# Reading a minibinder's interface with an ABM domain protein

The surface this binder covers is part loop and part helix, with a run of acidic side chains beside small alanines, a phenylalanine and a proline. It belongs to an ABM domain-containing protein from Bacillales.

Target sequence: MTNLVNNAILKAKAGHEEQLKAELVKMLEPSRNESGCIQYTLHESIEPGVFVFYEIWEDEAALEFHMNTPHFKSYRENIASLVDSREAFRLHKVEQ

The starting design is a helical minibinder of 85 residues: SPEERREREIYALKVLIYGYIYLIQQHLKGAPHPEMSGELERLIAEFRRARRAADKEGLAEVARRLKALNERAAAHYLREEARRQ

Its first helix lies across the target from Glu60 and Glu64 to Phe65 and Pro70, and its second reaches the target's loop residue Glu58. Every structure and binding outcome here is computed from a model, and none is measured. Each round makes its swaps in the parent sequence, the best binder so far, and is compared with it.

## V15N and R51Q

Binder Val15, on helix 1, rests against target Ala61, while Arg51, on helix 2, forms a salt bridge with target Glu58. What is your call on V15N with R51Q: keep, cut, or indifferent?

Cut; predicted binding worsens sharply, and no reliable pose emerges. Losing a nonpolar contact, a charge pair or both could be responsible.

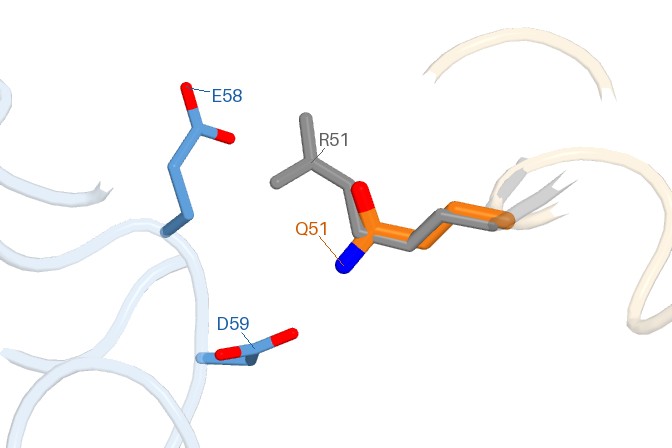
R51Q is overlaid on the parent's pose, with the old side chain gray, the new one orange, and target Glu58 and Asp59 blue. In every panel, a dashed line is a polar contact in that particular model; a bond that most other predictions lack is treated as absent in the text.

## K14F and R51Y

Binder Lys14, on helix 1, pairs with target Asp59 and touches Ala61, while binder Arg51 pairs with Glu58. With both made aromatic, does the variant retain less affinity?

Yes, it is predicted to retain far less, and its placement is uncertain. Neutral rings probably cannot replace positive charges facing an acidic loop.

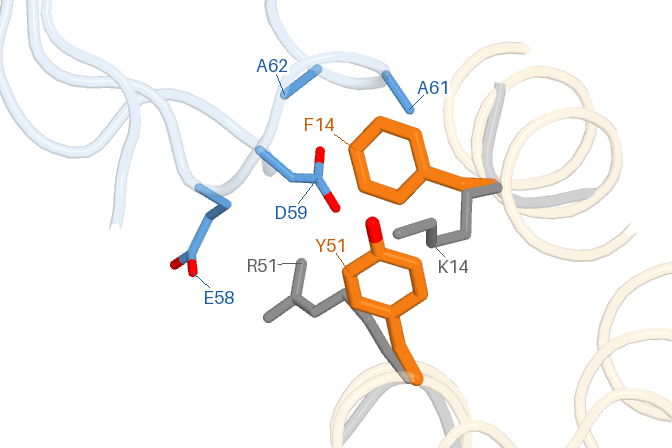
K14F and R51Y are overlaid on the parent's pose near target Glu58, Asp59 and Ala61.

## Y11F

Binder Tyr11, on helix 1, lies against target Glu60, Ala61 and Glu64, hydrogen bonding to the last. Say Y11F removes its hydroxyl. Gain, loss, or no real change?

A predicted gain, and Y11F is carried forward. Phenylalanine keeps the same neighbours without the hydrogen bond, which perhaps never repaid the cost of taking water away from its polar partners.

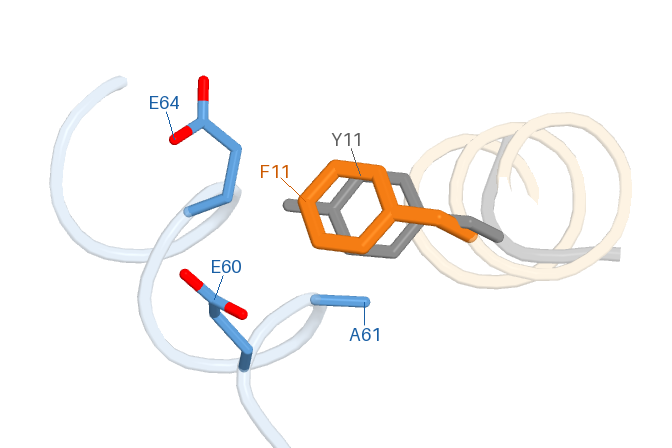
Y11F is shown with target Glu60, Ala61 and Glu64.

## K14R and R51D

K14R keeps the positive charge that meets target Asp59, and R51D reverses the one that meets Glu58. Is this a worse binder than the parent sequence?

Yes, far worse in the prediction, with no dependable pose. Repulsion between binder Asp51 and target Glu58 is a plausible cause, though the bulkier arginine may contribute.

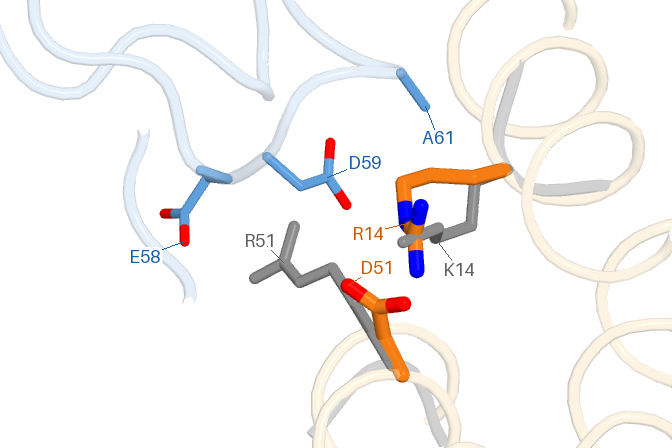
K14R and R51D are overlaid on the parent's pose near target Glu58, Asp59 and Ala61.

## I44T and L78A

Binder Ile44, on helix 2, and Leu78, on helix 3, make no lasting contact with the target. What do I44T and L78A do to the interaction?

They tighten it in the model, and both join the parent sequence. Neither new residue steadily touches the target, so the contacts leave this gain unexplained.

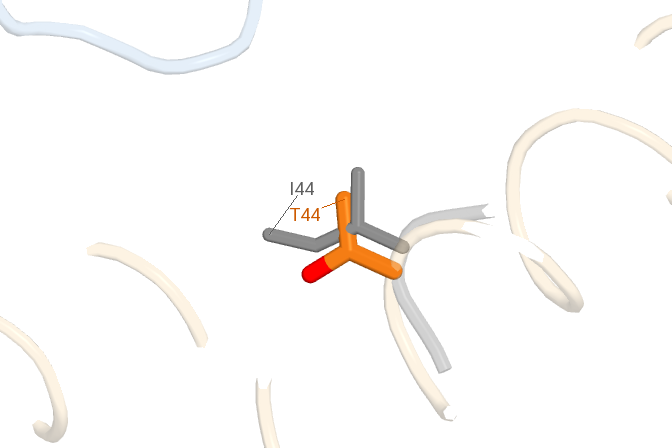
I44T is shown with no target residue close enough to draw.

## Y18L

Binder Tyr18, on helix 1, nestles among target Gly36, Asp59, Ala61, Ala62 and Phe65, and hydrogen bonds to Asp59. Would you keep Y18L, cut it, or be indifferent?

Cut; computed binding worsens. Leucine holds only target Ala62 and Phe65, apparently supplying some hydrophobic packing while falling short of the loops.

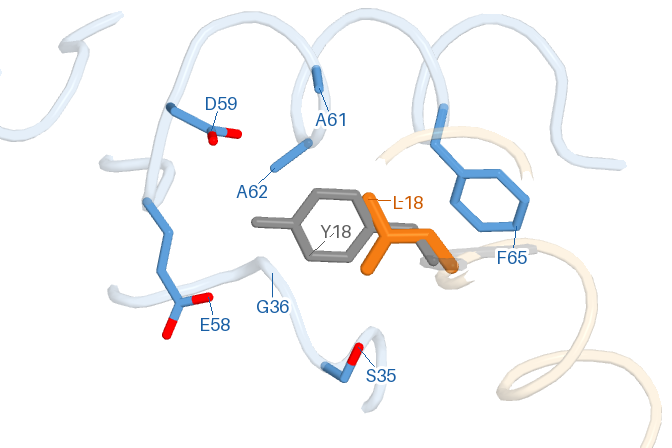
Y18L is shown with target Gly36, Asp59, Ala62 and Phe65.

## K14E and G19K

Binder Lys14 pairs with target Asp59, and binder Gly19, on the same helix, just grazes target Phe65. Do K14E and G19K leave less affinity?

No, predicted affinity is about the same, and the parent sequence stays. Binder Glu14 puts a like charge near target Asp59, but binder Lys19 now leans on Phe65. Target Glu58 gains a hydrogen bond from binder Tyr18 and a salt bridge from binder Arg48, which also bonds to the backbone of target Ser35. These additions may offset the repulsion.

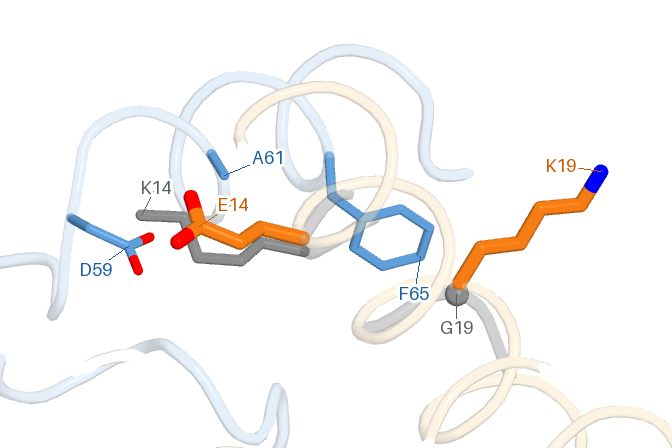
K14E and G19K are shown with target Asp59, Ala61 and Phe65.

## Y18Q and R51N

Binder Tyr18 spans the target from Gly36 to Phe65, and binder Arg51 holds Glu58. Suppose both become amides. Gain, loss, or little change?

A large predicted loss, without a trustworthy pose. Amides can hydrogen bond, but probably replace neither the ring's broad face nor arginine's charge.

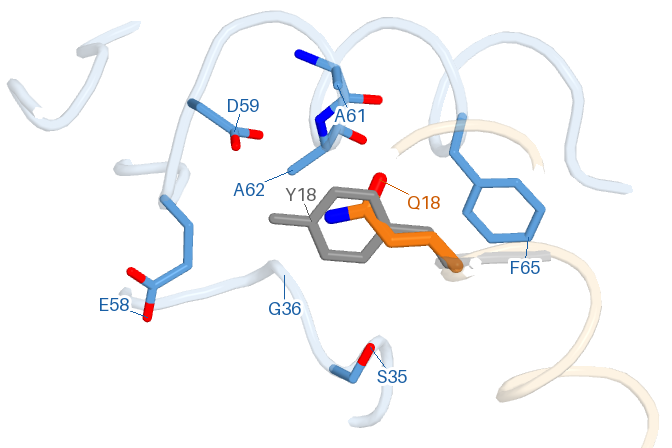
Y18Q is overlaid on the parent's pose near target Gly36, Asp59 and Phe65.

## Y22W and A50V

Binder Tyr22, on helix 1, sits against target Phe65 and Pro70, while Ala50, on helix 2, has no regular target contact. Is the binder worse after Y22W and A50V?

No, it is expected to bind better, and both swaps carry forward. Tryptophan meets the same partners and may cover them more fully. Binder Val50 still has no steady contact, but its contribution cannot be separated out.

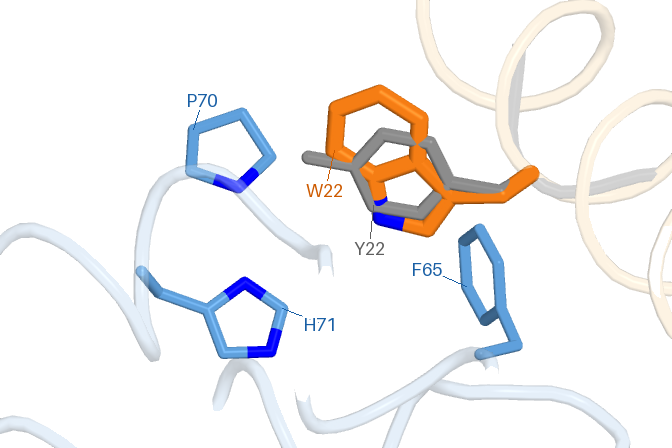
Y22W is shown with target Phe65, Pro70 and His71.

## R51H and R52M

Binder Arg51 pairs with target Glu58, and its neighbour Arg52 only brushes target Met1. What do R51H and R52M do to the interaction?

They greatly loosen the modelled interaction. Binder His51 touches target Met1 and Asp59, hydrogen bonding to the latter, while binder Met52 remains marginal and Lys14 loses its packing on Asp59. The new contacts seem a poor trade for the Glu58 salt bridge.

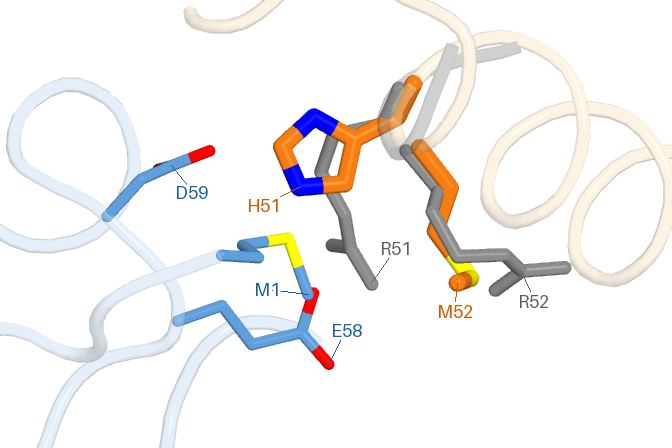
R51H and R52M are shown with target Met1, Glu58 and Asp59.

## F11S and R51D

Binder Phe11 covers target Glu60, Ala61 and Glu64, and binder Arg51 engages Glu58. Your call on F11S with R51D: keep, cut, or indifferent?

Cut; predicted binding is much weaker. Neither replacement keeps a steady contact, the binder shifts, and its Lys14 stops packing against target Asp59. Lost ring surface and reversed charge may both matter.

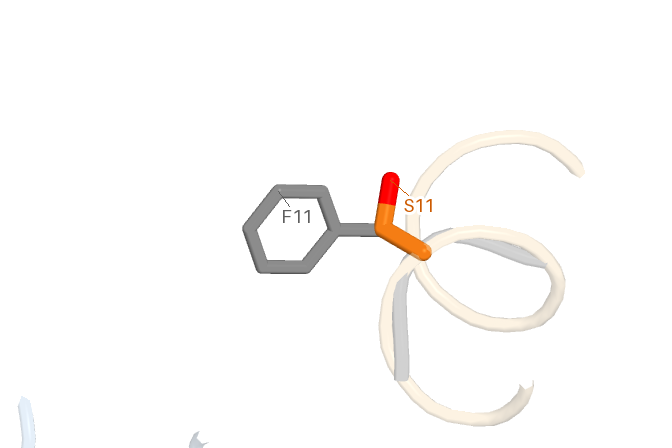
F11S is shown with the old binder laid onto the new pose and no target residue near enough to draw.

## F11Y and W22Y

Binder Phe11 lies by target Glu60, Ala61 and Glu64, and binder Trp22 by Phe65 and Pro70. Does returning both to tyrosine leave less affinity?

Yes, the model gives it less. Both keep their partners, and the hydrogen bond to target Glu64 returns. This agrees with the Y11F round, although it does not isolate position 22.

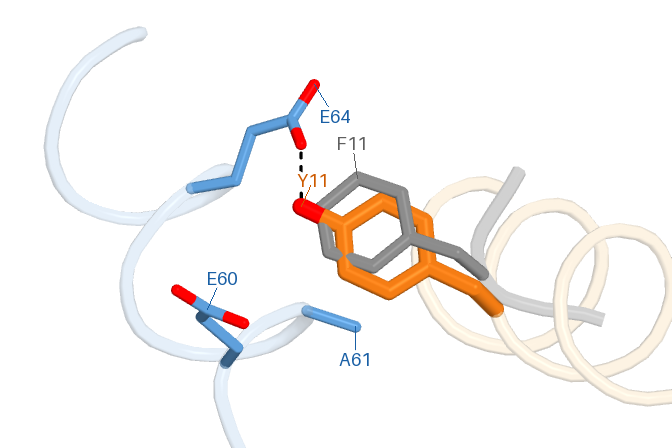
F11Y is shown with target Glu60, Ala61 and Glu64.

## Y18R and A63V

Binder Tyr18 bonds to target Asp59 amid broad packing, while Ala63, on helix 3, has no stable target contact. Say we introduce Y18R and A63V. Gain, loss, or neither?

A large computed loss. Binder Arg18 touches target Gly36, Ala62 and Phe65 and, like binder Arg48, gains a salt bridge to Glu58. However, binder Lys14 loses packing on target Asp59, and binder Arg51 moves its packing from Glu58 to Met1. Binder Val63 adds no contact. The extra charge pairs apparently cannot make up for the ring's fit.

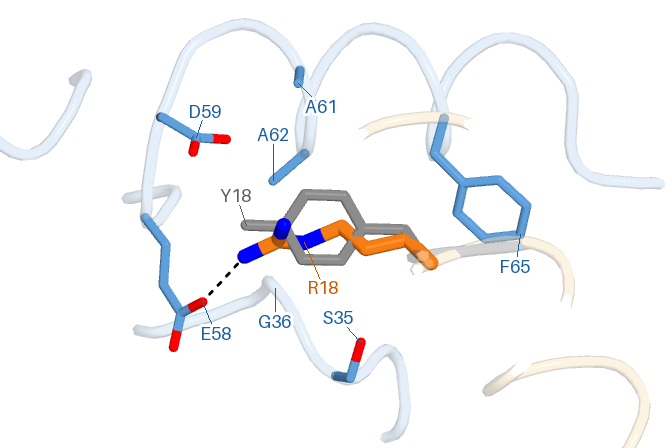
Y18R is shown with target Gly36, Glu58, Ala62 and Phe65.

## Y18N

Binder Tyr18 reaches both the target's helix and its loops at Gly36 and Asp59. Is the binder worse with Y18N alone?

Yes, it is predicted to bind far worse. Asparagine touches only target Phe65. Being short and polar, it probably forfeits even the partial packing that leucine offers.

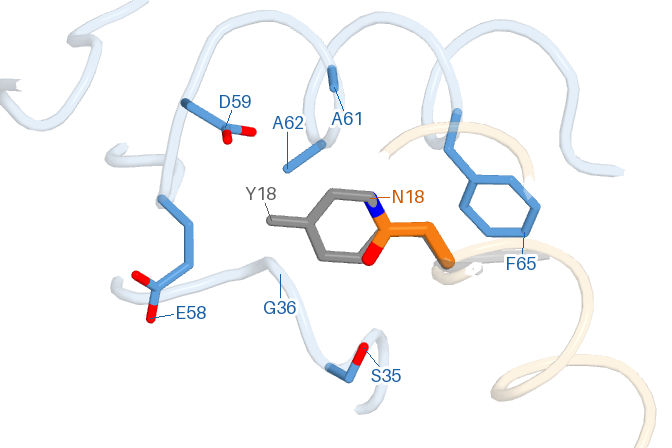
Y18N is shown with target Gly36, Asp59, Ala62 and Phe65.

## Y18V and W22I

Binder Tyr18 and Trp22 share target Phe65, with the first extending to Asp59 and the second to Pro70. What do Y18V and W22I do to the interaction?

They loosen it severely in the prediction, leaving no convincing pose. Both replacements are hydrophobic, which suggests that size and shape matter too.

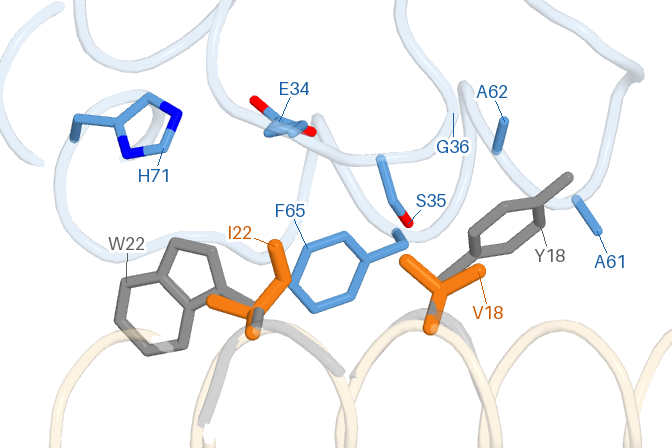
Y18V and W22I are overlaid on the parent's pose near target Gly36, Ala62, Phe65 and His71.

## K14D and Y18I

Binder Lys14 and Tyr18 both hold target Asp59, by salt bridge and hydrogen bond respectively. Do we keep K14D with Y18I, cut it, or shrug?

Cut; modelled binding falls steeply, and the placement is unresolved. Target Asp59 would lose both partners and face another acid, and the missing ring likely compounds that.

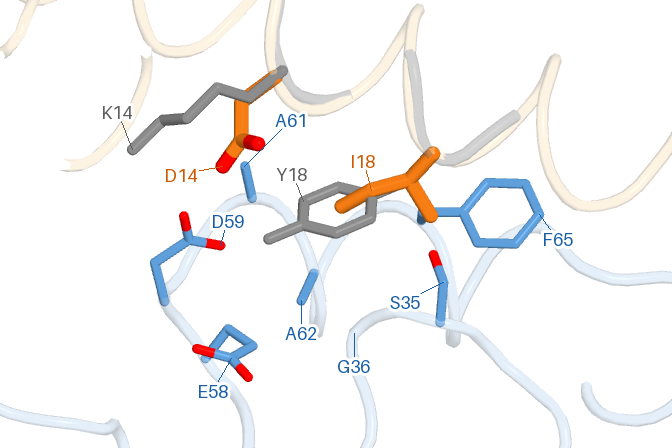
Y18I and K14D are overlaid on the parent's pose near target Asp59, Ala61 and Phe65.

## G19K and R51A

Binder Gly19 scarcely meets target Phe65, while binder Arg51 bridges to Glu58. Does the variant with G19K and R51A retain less affinity?

Yes, far less by prediction, with no settled pose. Since G19K is tolerated alongside K14E, suspicion falls mainly on losing the arginine.

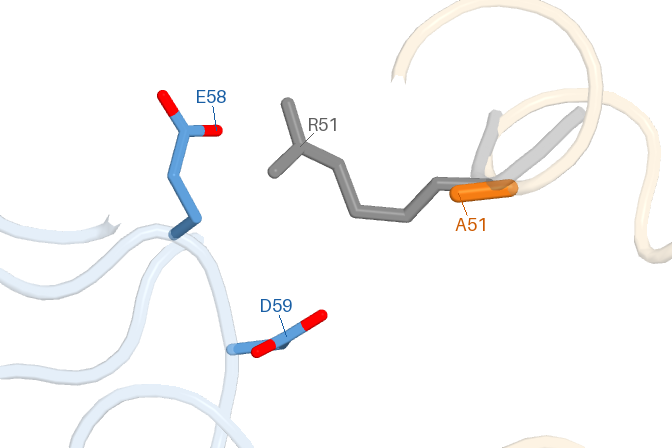
R51A is overlaid on the parent's pose near target Glu58 and Asp59.

## K14M

Binder Lys14 lies along target Asp59 and Ala61, pairing its charge with the aspartate. Say K14M makes it neutral. Gain, loss, or no real change?

No real change is predicted, so lysine stays. Methionine keeps both neighbours and adds target Met1. Binder Val15 gains contact with target Phe65, and binder Tyr18 and Arg48 hydrogen bond to target Glu58 and the Ser35 backbone, respectively. This salt bridge appears replaceable.

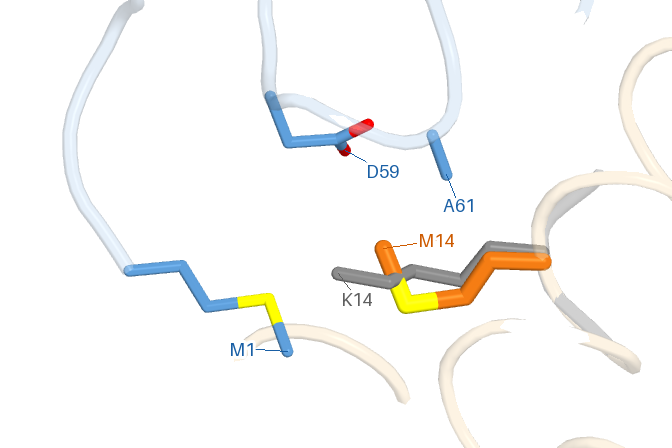
K14M is shown with target Met1, Asp59 and Ala61.

## F11I

Binder Phe11 spreads over target Glu60, Ala61 and Glu64. What does F11I do to the interaction?

It loosens the computed interaction. Isoleucine only skims those residues, probably because its branched chain lacks the ring's reach.

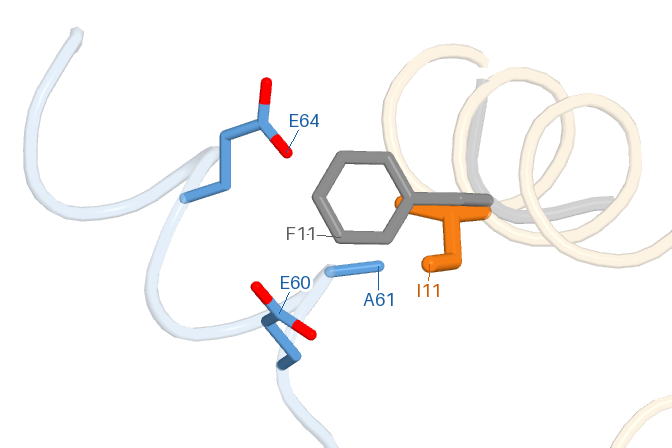
F11I is shown with target Glu60, Ala61 and Glu64.

## What does this target want from a binder?

The best design carries Y11F, Y22W, I44T, A50V and L78A. It is predicted to bind far better than the start, with a confidently modelled interface.

Final sequence: SPEERREREIFALKVLIYGYIWLIQQHLKGAPHPEMSGELERLTAEFRRVRRAADKEGLAEVARRLKALNERAAAHYAREEARRQ

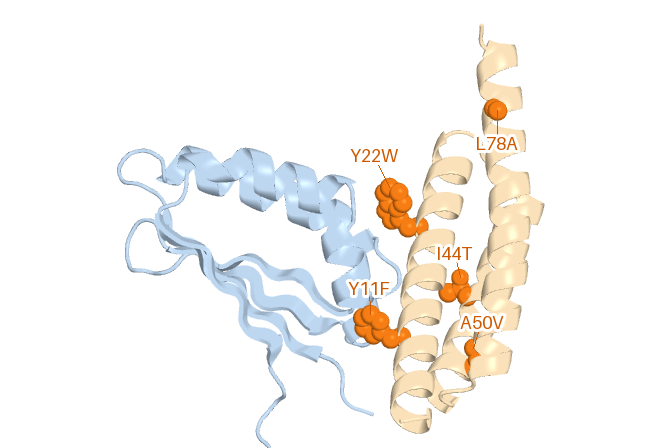
The final complex shows the target in pale blue and the binder in pale orange, with side chains that differ from the start as orange spheres.

The predictions favor an aromatic stripe along binder helix 1. At position 11, phenylalanine suits target Glu60, Ala61 and Glu64 better than tyrosine or isoleucine does. Position 18 calls for tyrosine, packing from target Gly36 to Phe65 and hydrogen bonding to Asp59. At position 22, tryptophan over target Phe65 and Pro70 is the likely preference, though it is never tested alone. Binder Val15 fills in against target Ala61 and Glu64.

On helix 2, the predictions favor Arg51 opposite target Glu58: every variant replacing it fares far worse, although each carries a second swap. Binder position 14 is more forgiving, accepting lysine or methionine beside target Asp59. The changes to avoid are shrinking the rings, giving up Arg51, and trading close packing for an extra polar contact.